Engineer: This site mixes exposed hydrophobic side chains with arginines and loop backbone, so a binder has to cover greasy patches without leaving polar groups unsatisfied. The target is DNA-deoxyinosine glycosylase from Pseudomonadota, and the design is a 63-residue minibinder.

Target sequence: MTRLHGLPPIENPEACALVLGSMPGGASLRAARYYAHPQNLFWTFMGDLVGASPVLPYDVRVQHLRDAGIALWDVIGACEREGSLDSAIRGAVANDFATFFATHTKLRAVLFNGATAETTFRRQLPDTIVPADVALVRLPSTSPANRSIPTETKRLAWRDALAAAGVRVRPLPPV

Starting design: KTIEDEFAEVLSNEHFLPFMQFYEDEYEIGGHVSDEATVKFAKSIKVSPETIEKALKIIAKYR

Co-folded model of the target and the binder:
Amino acid sequence: MTRLHGLPPIENPEACALVLGSMPGGASLRAARYYAHPQNLFWTFMGDLVGASPVLPYDVRVQHLRDAGIALWDVIGACEREGSLDSAIRGAVANDFATFFATHTKLRAVLFNGATAETTFRRQLPDTIVPADVALVRLPSTSPANRSIPTETKRLAWRDALAAAGVRVRPLPPV
Amino acid sequence: KTIEDEFAEVLSNEHFLPFMQFYEDEYEIGGHVSDEATVKFAKSIKVSPETIEKALKIIAKYR
Repeated sequence: MTRLHGLPPIENPEACALVLGSMPGGASLRAARYYAHPQNLFWTFMGDLVGASPVLPYDVRVQHLRDAGIALWDVIGACEREGSLDSAIRGAVANDFATFFATHTKLRAVLFNGATAETTFRRQLPDTIVPADVALVRLPSTSPANRSIPTETKRLAWRDALAAAGVRVRPLPPV
Repeated sequence: KTIEDEFAEVLSNEHFLPFMQFYEDEYEIGGHVSDEATVKFAKSIKVSPETIEKALKIIAKYR
């Protein structure tokens, strides 16, 4: 099993919410930073909701996530690029979620950042890997490729899911 | 139903994730995904011609 191309999780043992993408995008891999593309709304929302503002240095944003009880990872931890350096991935392998759930017993929810993350998780992993008391929630994708849902609608869905998982979110103005 | 859900219905498990990564990367770079780029990438991962046609129809629907 090769795990050389995934980003390490952002975490602490007290995390109550785990946010999952499917795997890092090109910009994120090049930067070695979660959601590095400037048009991705993730850090805009985390700024609004938990103070992890995109204007802060990345390490500071990461610490705000940890302090808020938000873990961040991807479904895919490793893939194969056997001898060929074309950009196509093969043999995607999921991260070790059994160990993650065993070491994060305060977790209340897994929040999928978009349909691709949820579909990939359910195809790669048995349903039983998730503890029975952990909710699985699909959220609208923060990716710029998903333009069908208004930004404010996305932001409210992210706020509500994080709050339901026990994250202390900042108040947002009503719509 | 999202475009990602429609691709999931058409693409095999082996092809779905690499295709979605291609689709999002192309969108991030150019703000659209061309038919020419789609055919080239899908052929490179050995998607069948029939499935390529279905994928092109999905892209056109959301364009």

Analyst: Every structure and binding change here comes from computer prediction, not from laboratory measurement.

Engineer: The starting design is the current lead. In its first helix, A8 hydrogen-bonds through its backbone to target R123. How should the A8G mutant rank against it?

Analyst: Far below it in predicted binding. The mutant cannot be placed reliably on the target. Glycine keeps the backbone groups needed for that bond, so the likelier problem is that its flexibility destabilizes the helix.

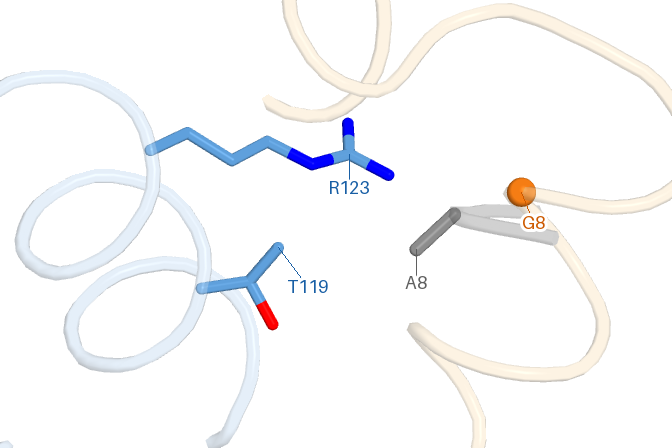
A8G overlaid on the earlier pose, with the old side chain in gray, the new residue in orange, and target T119 and R123 in blue. Each close-up shows one of several predicted models, with close polar atoms joined by dashes; the discussion ignores those that don't recur across predictions.

Engineer: D25, in the binder's second helix, only grazes target G26. Would D25F bind more weakly than the current lead, or more strongly?

Analyst: More weakly, by prediction. The phenylalanine just brushes target D86, and binder Q21 loses its hydrogen bond to the backbone of target P24. The ring apparently finds too little to cover to offset that loss.

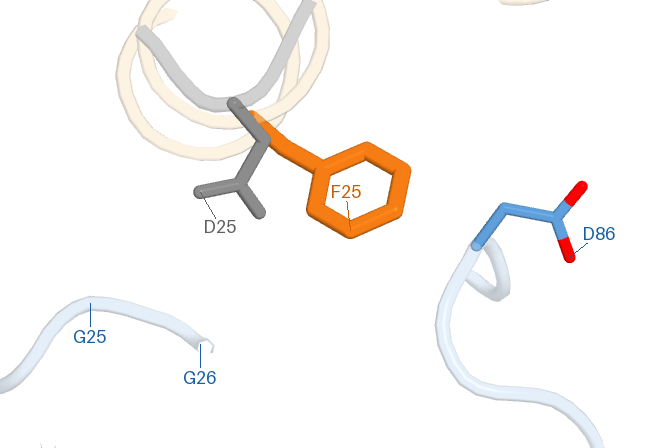
D25F with target G25, G26 and D86.

Engineer: Binder D5, in the first helix, forms a salt bridge with target R138. Describe the change in predicted affinity from D5P.

Analyst: Predicted affinity falls steeply, and no dependable binding pose emerges. Proline removes both the charge and a backbone NH, so the cause could be the lost salt bridge, a distorted helix, or both.

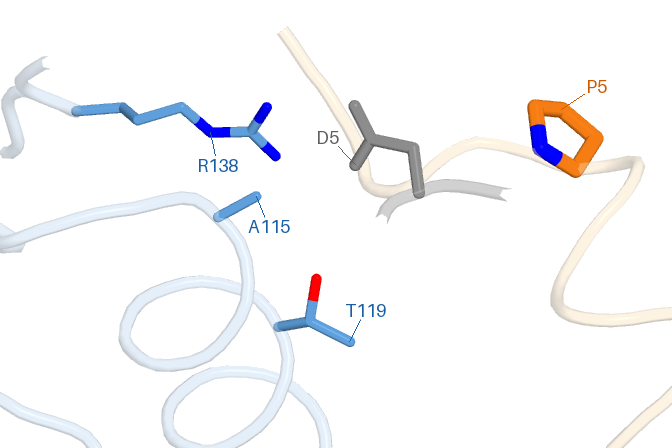
D5P overlaid on the earlier pose, with target A115, T119 and R138.

Engineer: Next door, binder E4 lightly contacts target A115, T116 and N146. I need something at least as good as the current lead. Does E4I clear that bar?

Analyst: No, it is predicted to fall far short. Isoleucine rests against target A115 and T116, and binder L11 and F16 gain contacts with target R123. But binder F16, Q21 and Y27 lose contacts with target T116, P24 and R147, respectively. The new packing seems to come at the price of shifting the wider interface.

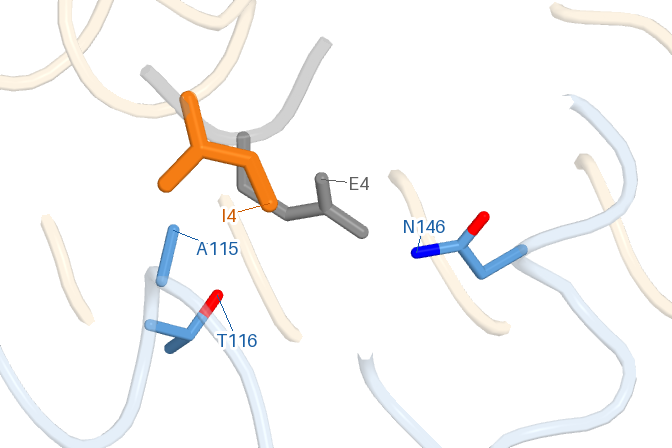
E4I with target A115, T116 and N146.

Engineer: Judge D5Y, which again replaces the aspartate paired with target R138. Does binding drop?

Analyst: Yes, modelled binding drops sharply. Tyrosine lies against target A115 and R138 and hydrogen-bonds to target E118 and R138, but it is uncharged. Since proline also fares badly, the charge pair probably matters more than these extra contacts.

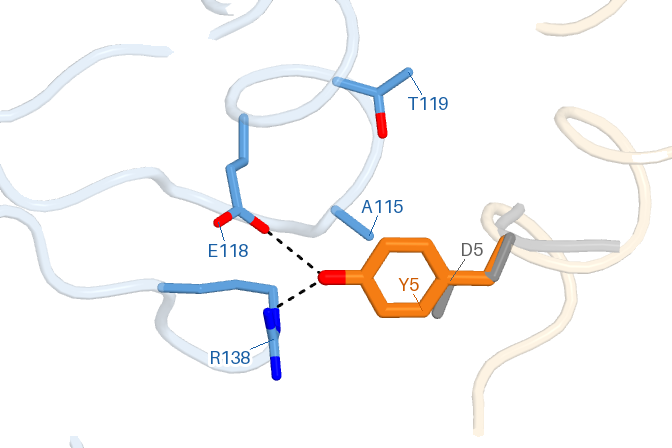
D5Y with target A115, E118, T119 and R138.

Engineer: A8L enlarges the binder alanine whose backbone bonds to target R123. How does it change affinity?

Analyst: It is expected to leave it about unchanged. Leucine leans on target T119 in place of that bond, while binder P18 loses its packing with target I89. Leucine, like alanine, favors helices, which may explain why it is tolerated where glycine is not. The current lead keeps alanine.

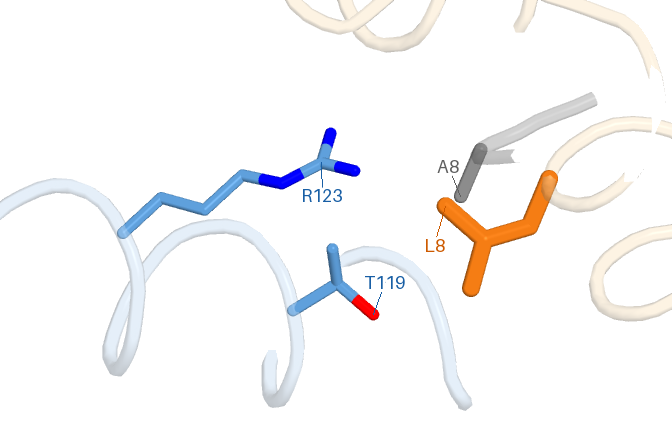
A8L with target T119 and R123.

Engineer: Binder E24, in the second helix, skims target T116, S143 and A145. Where should E24Q rank?

Analyst: Level with the current lead in the predictions, so it is not kept. Glutamine still skims target S143 and A145, though binder L17 loses its packing with target M23. The negative charge appears to contribute little here.

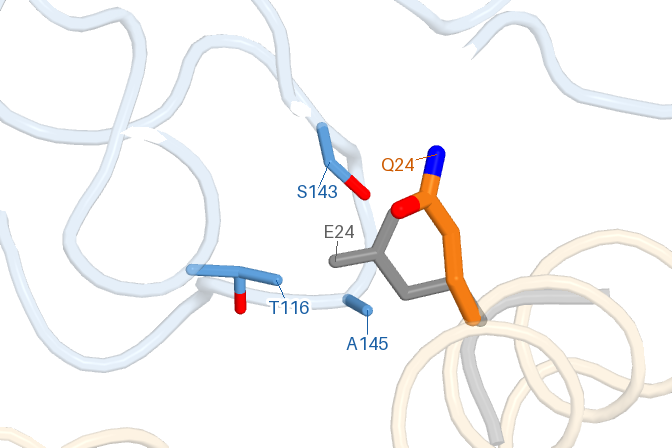
E24Q with target T116, S143 and A145.

Engineer: Take E4D with N13D. Binder E4 grazes target A115, T116 and N146, while second-helix N13 packs against and hydrogen-bonds to target R123. Is this mutant weaker or stronger?

Analyst: Probably neither; computed binding is roughly equal. Binder D4 contacts target A115 and hydrogen-bonds to the side chain and backbone of target T116, and binder D13 forms a salt bridge with target R123. The cost of stripping water from these charges may cancel the gain, or the mutations may offset each other. Neither carries forward.

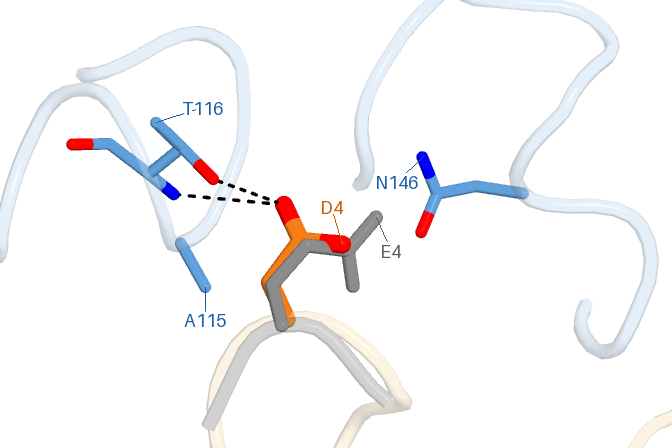
E4D with target A115, T116 and N146.

Engineer: Return to binder E24 and its faint contacts with target T116, S143 and A145. What happens to predicted affinity with E24P?

Analyst: It falls. The proline makes no lasting target contact. Binder L11 gains a backbone bond to target R123, but binder Q21 loses its bond to target P24, and binder Y27 comes away from target A145 and R147. Proline plausibly bends the helix that carries both Q21 and Y27.

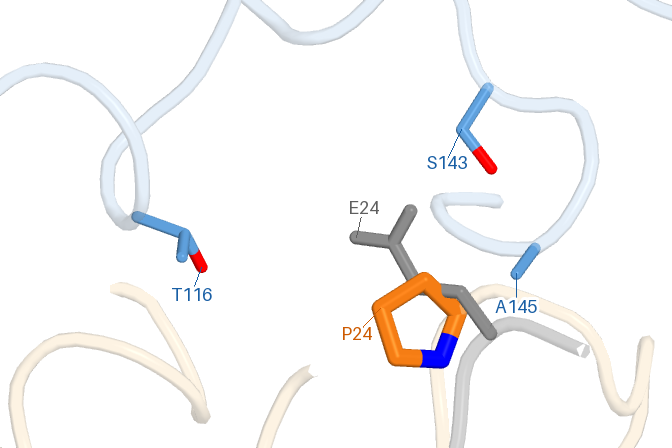
E24P with target T116, S143 and A145.

Engineer: That second-helix Q21 packs against target M23 as well as bonding to the backbone of target P24. Is Q21F at least as good as the current lead?

Analyst: Yes, it is predicted to match it, though it is not adopted. Phenylalanine gives up the hydrogen bond and covers target M23 and I89. Added hydrophobic contact seems to repay the lost polar one.

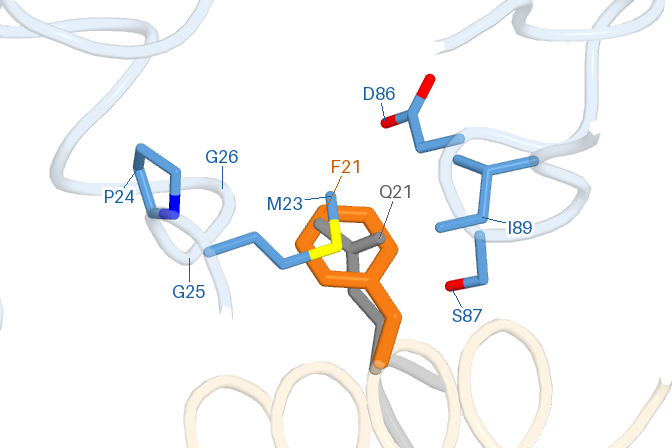
Q21F with target M23, P24, I89 and neighboring residues.

Engineer: Judge P18D with Q21V, both in the second helix. Binder P18 rests on target I89, and binder Q21 meets target M23 and P24. Does binding drop?

Analyst: Yes, predicted binding drops heavily, leaving no trustworthy pose to read contacts from. Aspartate may sit poorly beside a hydrophobic isoleucine, and valine is short and a weak helix former, but their effects cannot be separated.

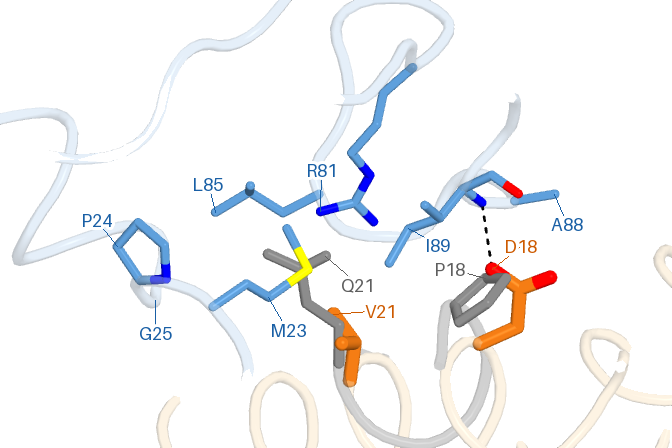
P18D and Q21V with target residues including M23, P24 and I89.

Engineer: Further along that helix, binder Y27 lies against target P144, A145 and R147. How does Y27F change affinity?

Analyst: The prediction is that it raises it, and this mutant becomes the current lead. The ring stays on target A145 and R147, and binder F41, in the third helix, gains packing with target L85. The hydroxyl had no evident bonding partner on the target, so removing it may make the ring easier to bury.

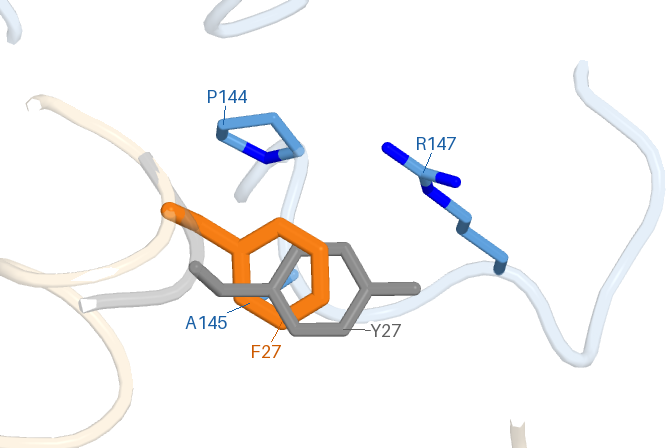
Y27F with target P144, A145 and R147.

Engineer: With binder F27 now on target A145 and R147, how should F27W rank?

Analyst: Below the current lead in modelled binding. Tryptophan keeps both partners and binder E28 gains a backbone hydrogen bond to target H37, but binder F41 leaves target L85 and S87. The larger ring may tilt the third helix away. Phenylalanine stays.

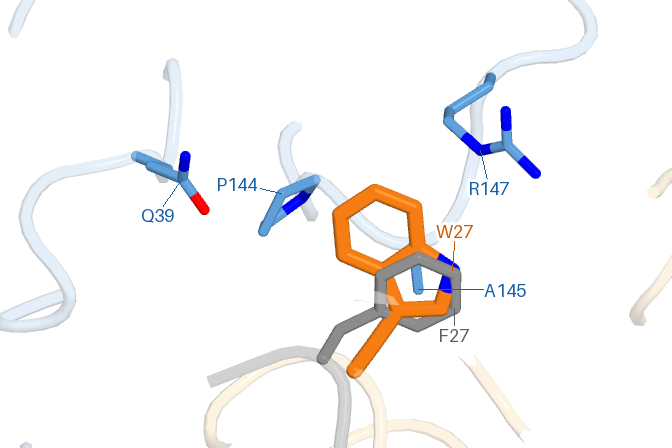
F27W with target Q39, P144, A145 and R147.

Engineer: Consider T2V with I29E. Binder T2, in a loop, grazes target A115, R138 and N146, while second-helix I29 has no consistent target contact. Weaker or stronger?

Analyst: Stronger, by prediction, and both mutations join the current lead. The contacts do not explain why. Valine adds only glancing contacts with target S148 and I149, glutamate has no stable partner in this structure, and binder F41 loses target L85. Neither mutation can take the credit alone.

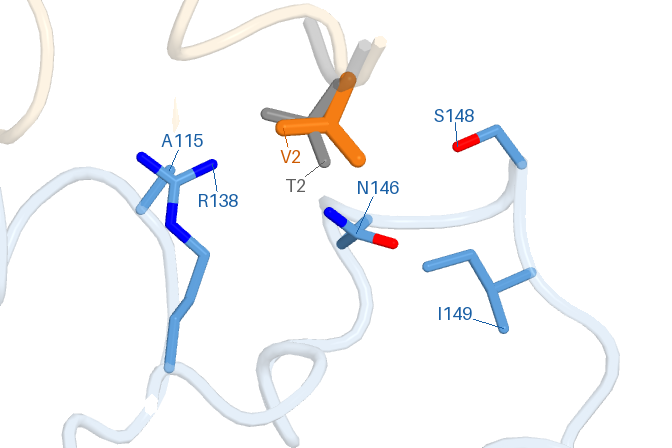
T2V with target A115, R138, N146, S148 and I149.

Engineer: Binder M20, in the second helix, sits against target T116, and binder F41 against target S87 and A88. Describe the predicted effect of M20H with F41M.

Analyst: Predicted affinity falls a long way. Histidine keeps target T116 and adds a hydrogen bond to it, while methionine moves to target L85. Binder E4 and F16 gain packing with target T116 and T120, respectively, and binder E29 pairs with target R30. Burying a polar ring or losing the phenylalanine could outweigh all that; either mutation may be responsible.

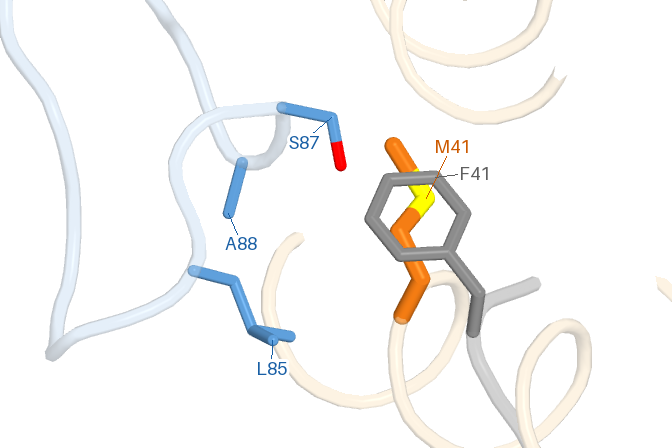
F41M with target L85, S87 and A88.

Engineer: Binder A8 has its backbone bond to target R123, and binder E24 skims target S143 and A145. Does A8E with E24A at least match the current lead?

Analyst: No, computed binding falls far short. Binder E8 packs against and hydrogen-bonds to target T119 and forms a salt bridge with target R123. Binder E29 pairs with target R30, while binder A24 has no persistent contact. These contacts leave the loss unexplained, and neither mutation is tested alone.

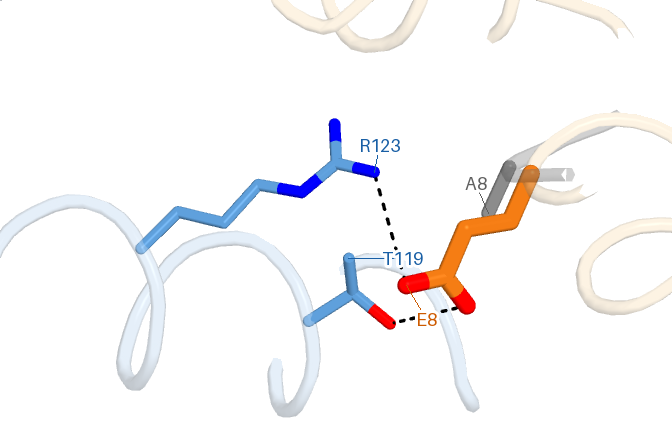
A8E with target T119 and R123.

Engineer: Judge E24R, which reverses the charge of that same glutamate beside target S143 and A145. Does binding drop?

Analyst: No, predicted binding climbs, making this the current lead. Arginine hydrogen-bonds to the backbone of target M23 and P24, and binder D25 gains a bond to the backbone of target G26. Its long side chain probably delivers donors to loop carbonyls, whereas glutamate lacks donors and glutamine may lack the reach.

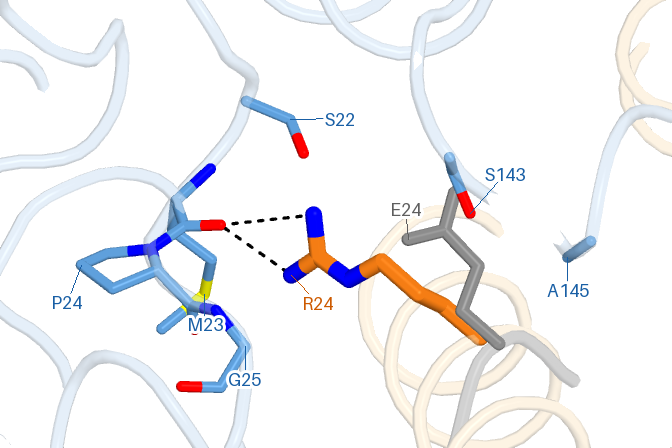
E24R with target S22, M23, P24, G25, S143 and A145.

Engineer: P18A removes the binder proline resting on target I89. How does that change affinity?

Analyst: It is expected to stay about the same, and proline is retained. Alanine only brushes target S87 and I89, suggesting that close packing at this position is dispensable.

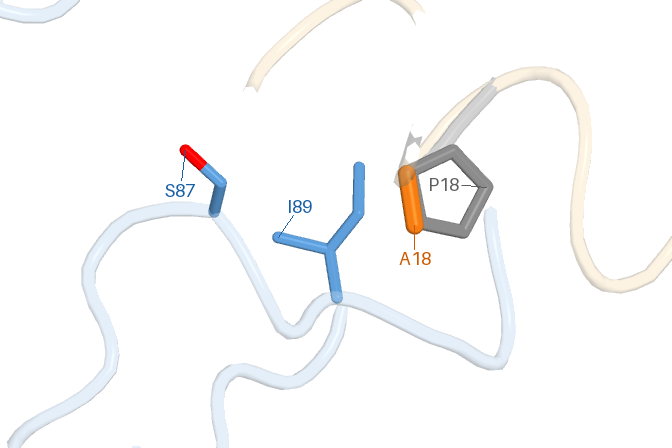
P18A with target S87 and I89.

Engineer: Binder L17, in the second helix, nestles among target M23, I76 and I89. How should L17W rank against the current lead?

Analyst: Far below it in the predictions, with no convincing placement on the target. Tryptophan is probably too bulky for a hydrophobic pocket that accommodates leucine.

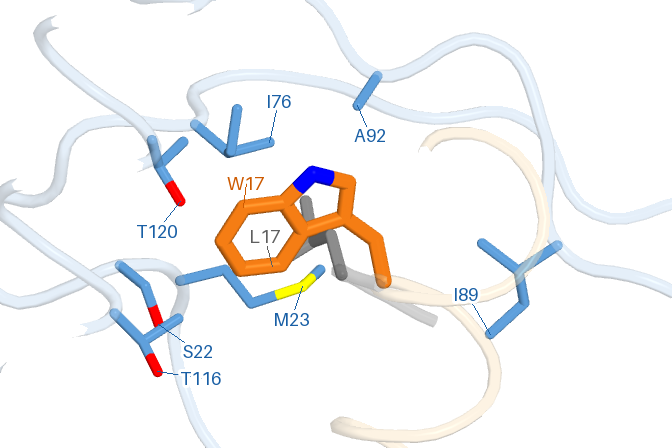
L17W with target residues including M23, I76 and I89.

Engineer: Which design is best overall?

Analyst: The one carrying T2V, E24R, Y27F and I29E. It is predicted to bind far better than the starting design, with a confidently modelled interface.

Final design: KVIEDEFAEVLSNEHFLPFMQFYRDEFEEGGHVSDEATVKFAKSIKVSPETIEKALKIIAKYR

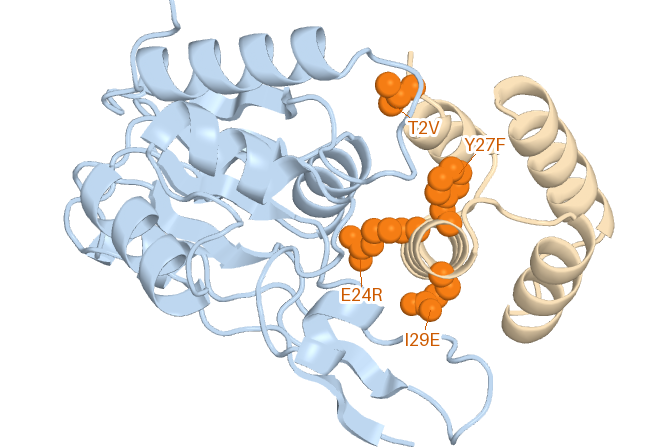
The final complex, with the target in pale blue, the binder in pale orange, and side chains that differ from the start as orange spheres.

Engineer: What does this target want from a binder?

Analyst: The predictions favor a hydrophobic center on the second helix. Binder L17 fits among target M23, I76 and I89, binder F16 and M20 cover target T116, and binder F27 lies on target P144, A145 and R147, where phenylalanine outranks tyrosine and tryptophan. From the third helix, binder F41 and I45 meet target A88.

Around that center, they favor specific polar partners: aspartate at binder position 5 for target R138, and arginine at binder position 24 for the backbone of target M23 and P24. Binder A8 and N13 hold target R123, and binder E29 pairs with target R30 in the final structure, though its own contribution is unknown. Leucine at binder position 8, alanine at 18 and phenylalanine at 21 are each tolerated.

They disfavor glycine at binder position 8, proline at 5 or 24, tyrosine at 5, tryptophan at 17 or 27, and the hydrophobic replacements tried at 4 and 25. Extra contacts alone are a poor guide, since several mutants gain them while predicted binding falls.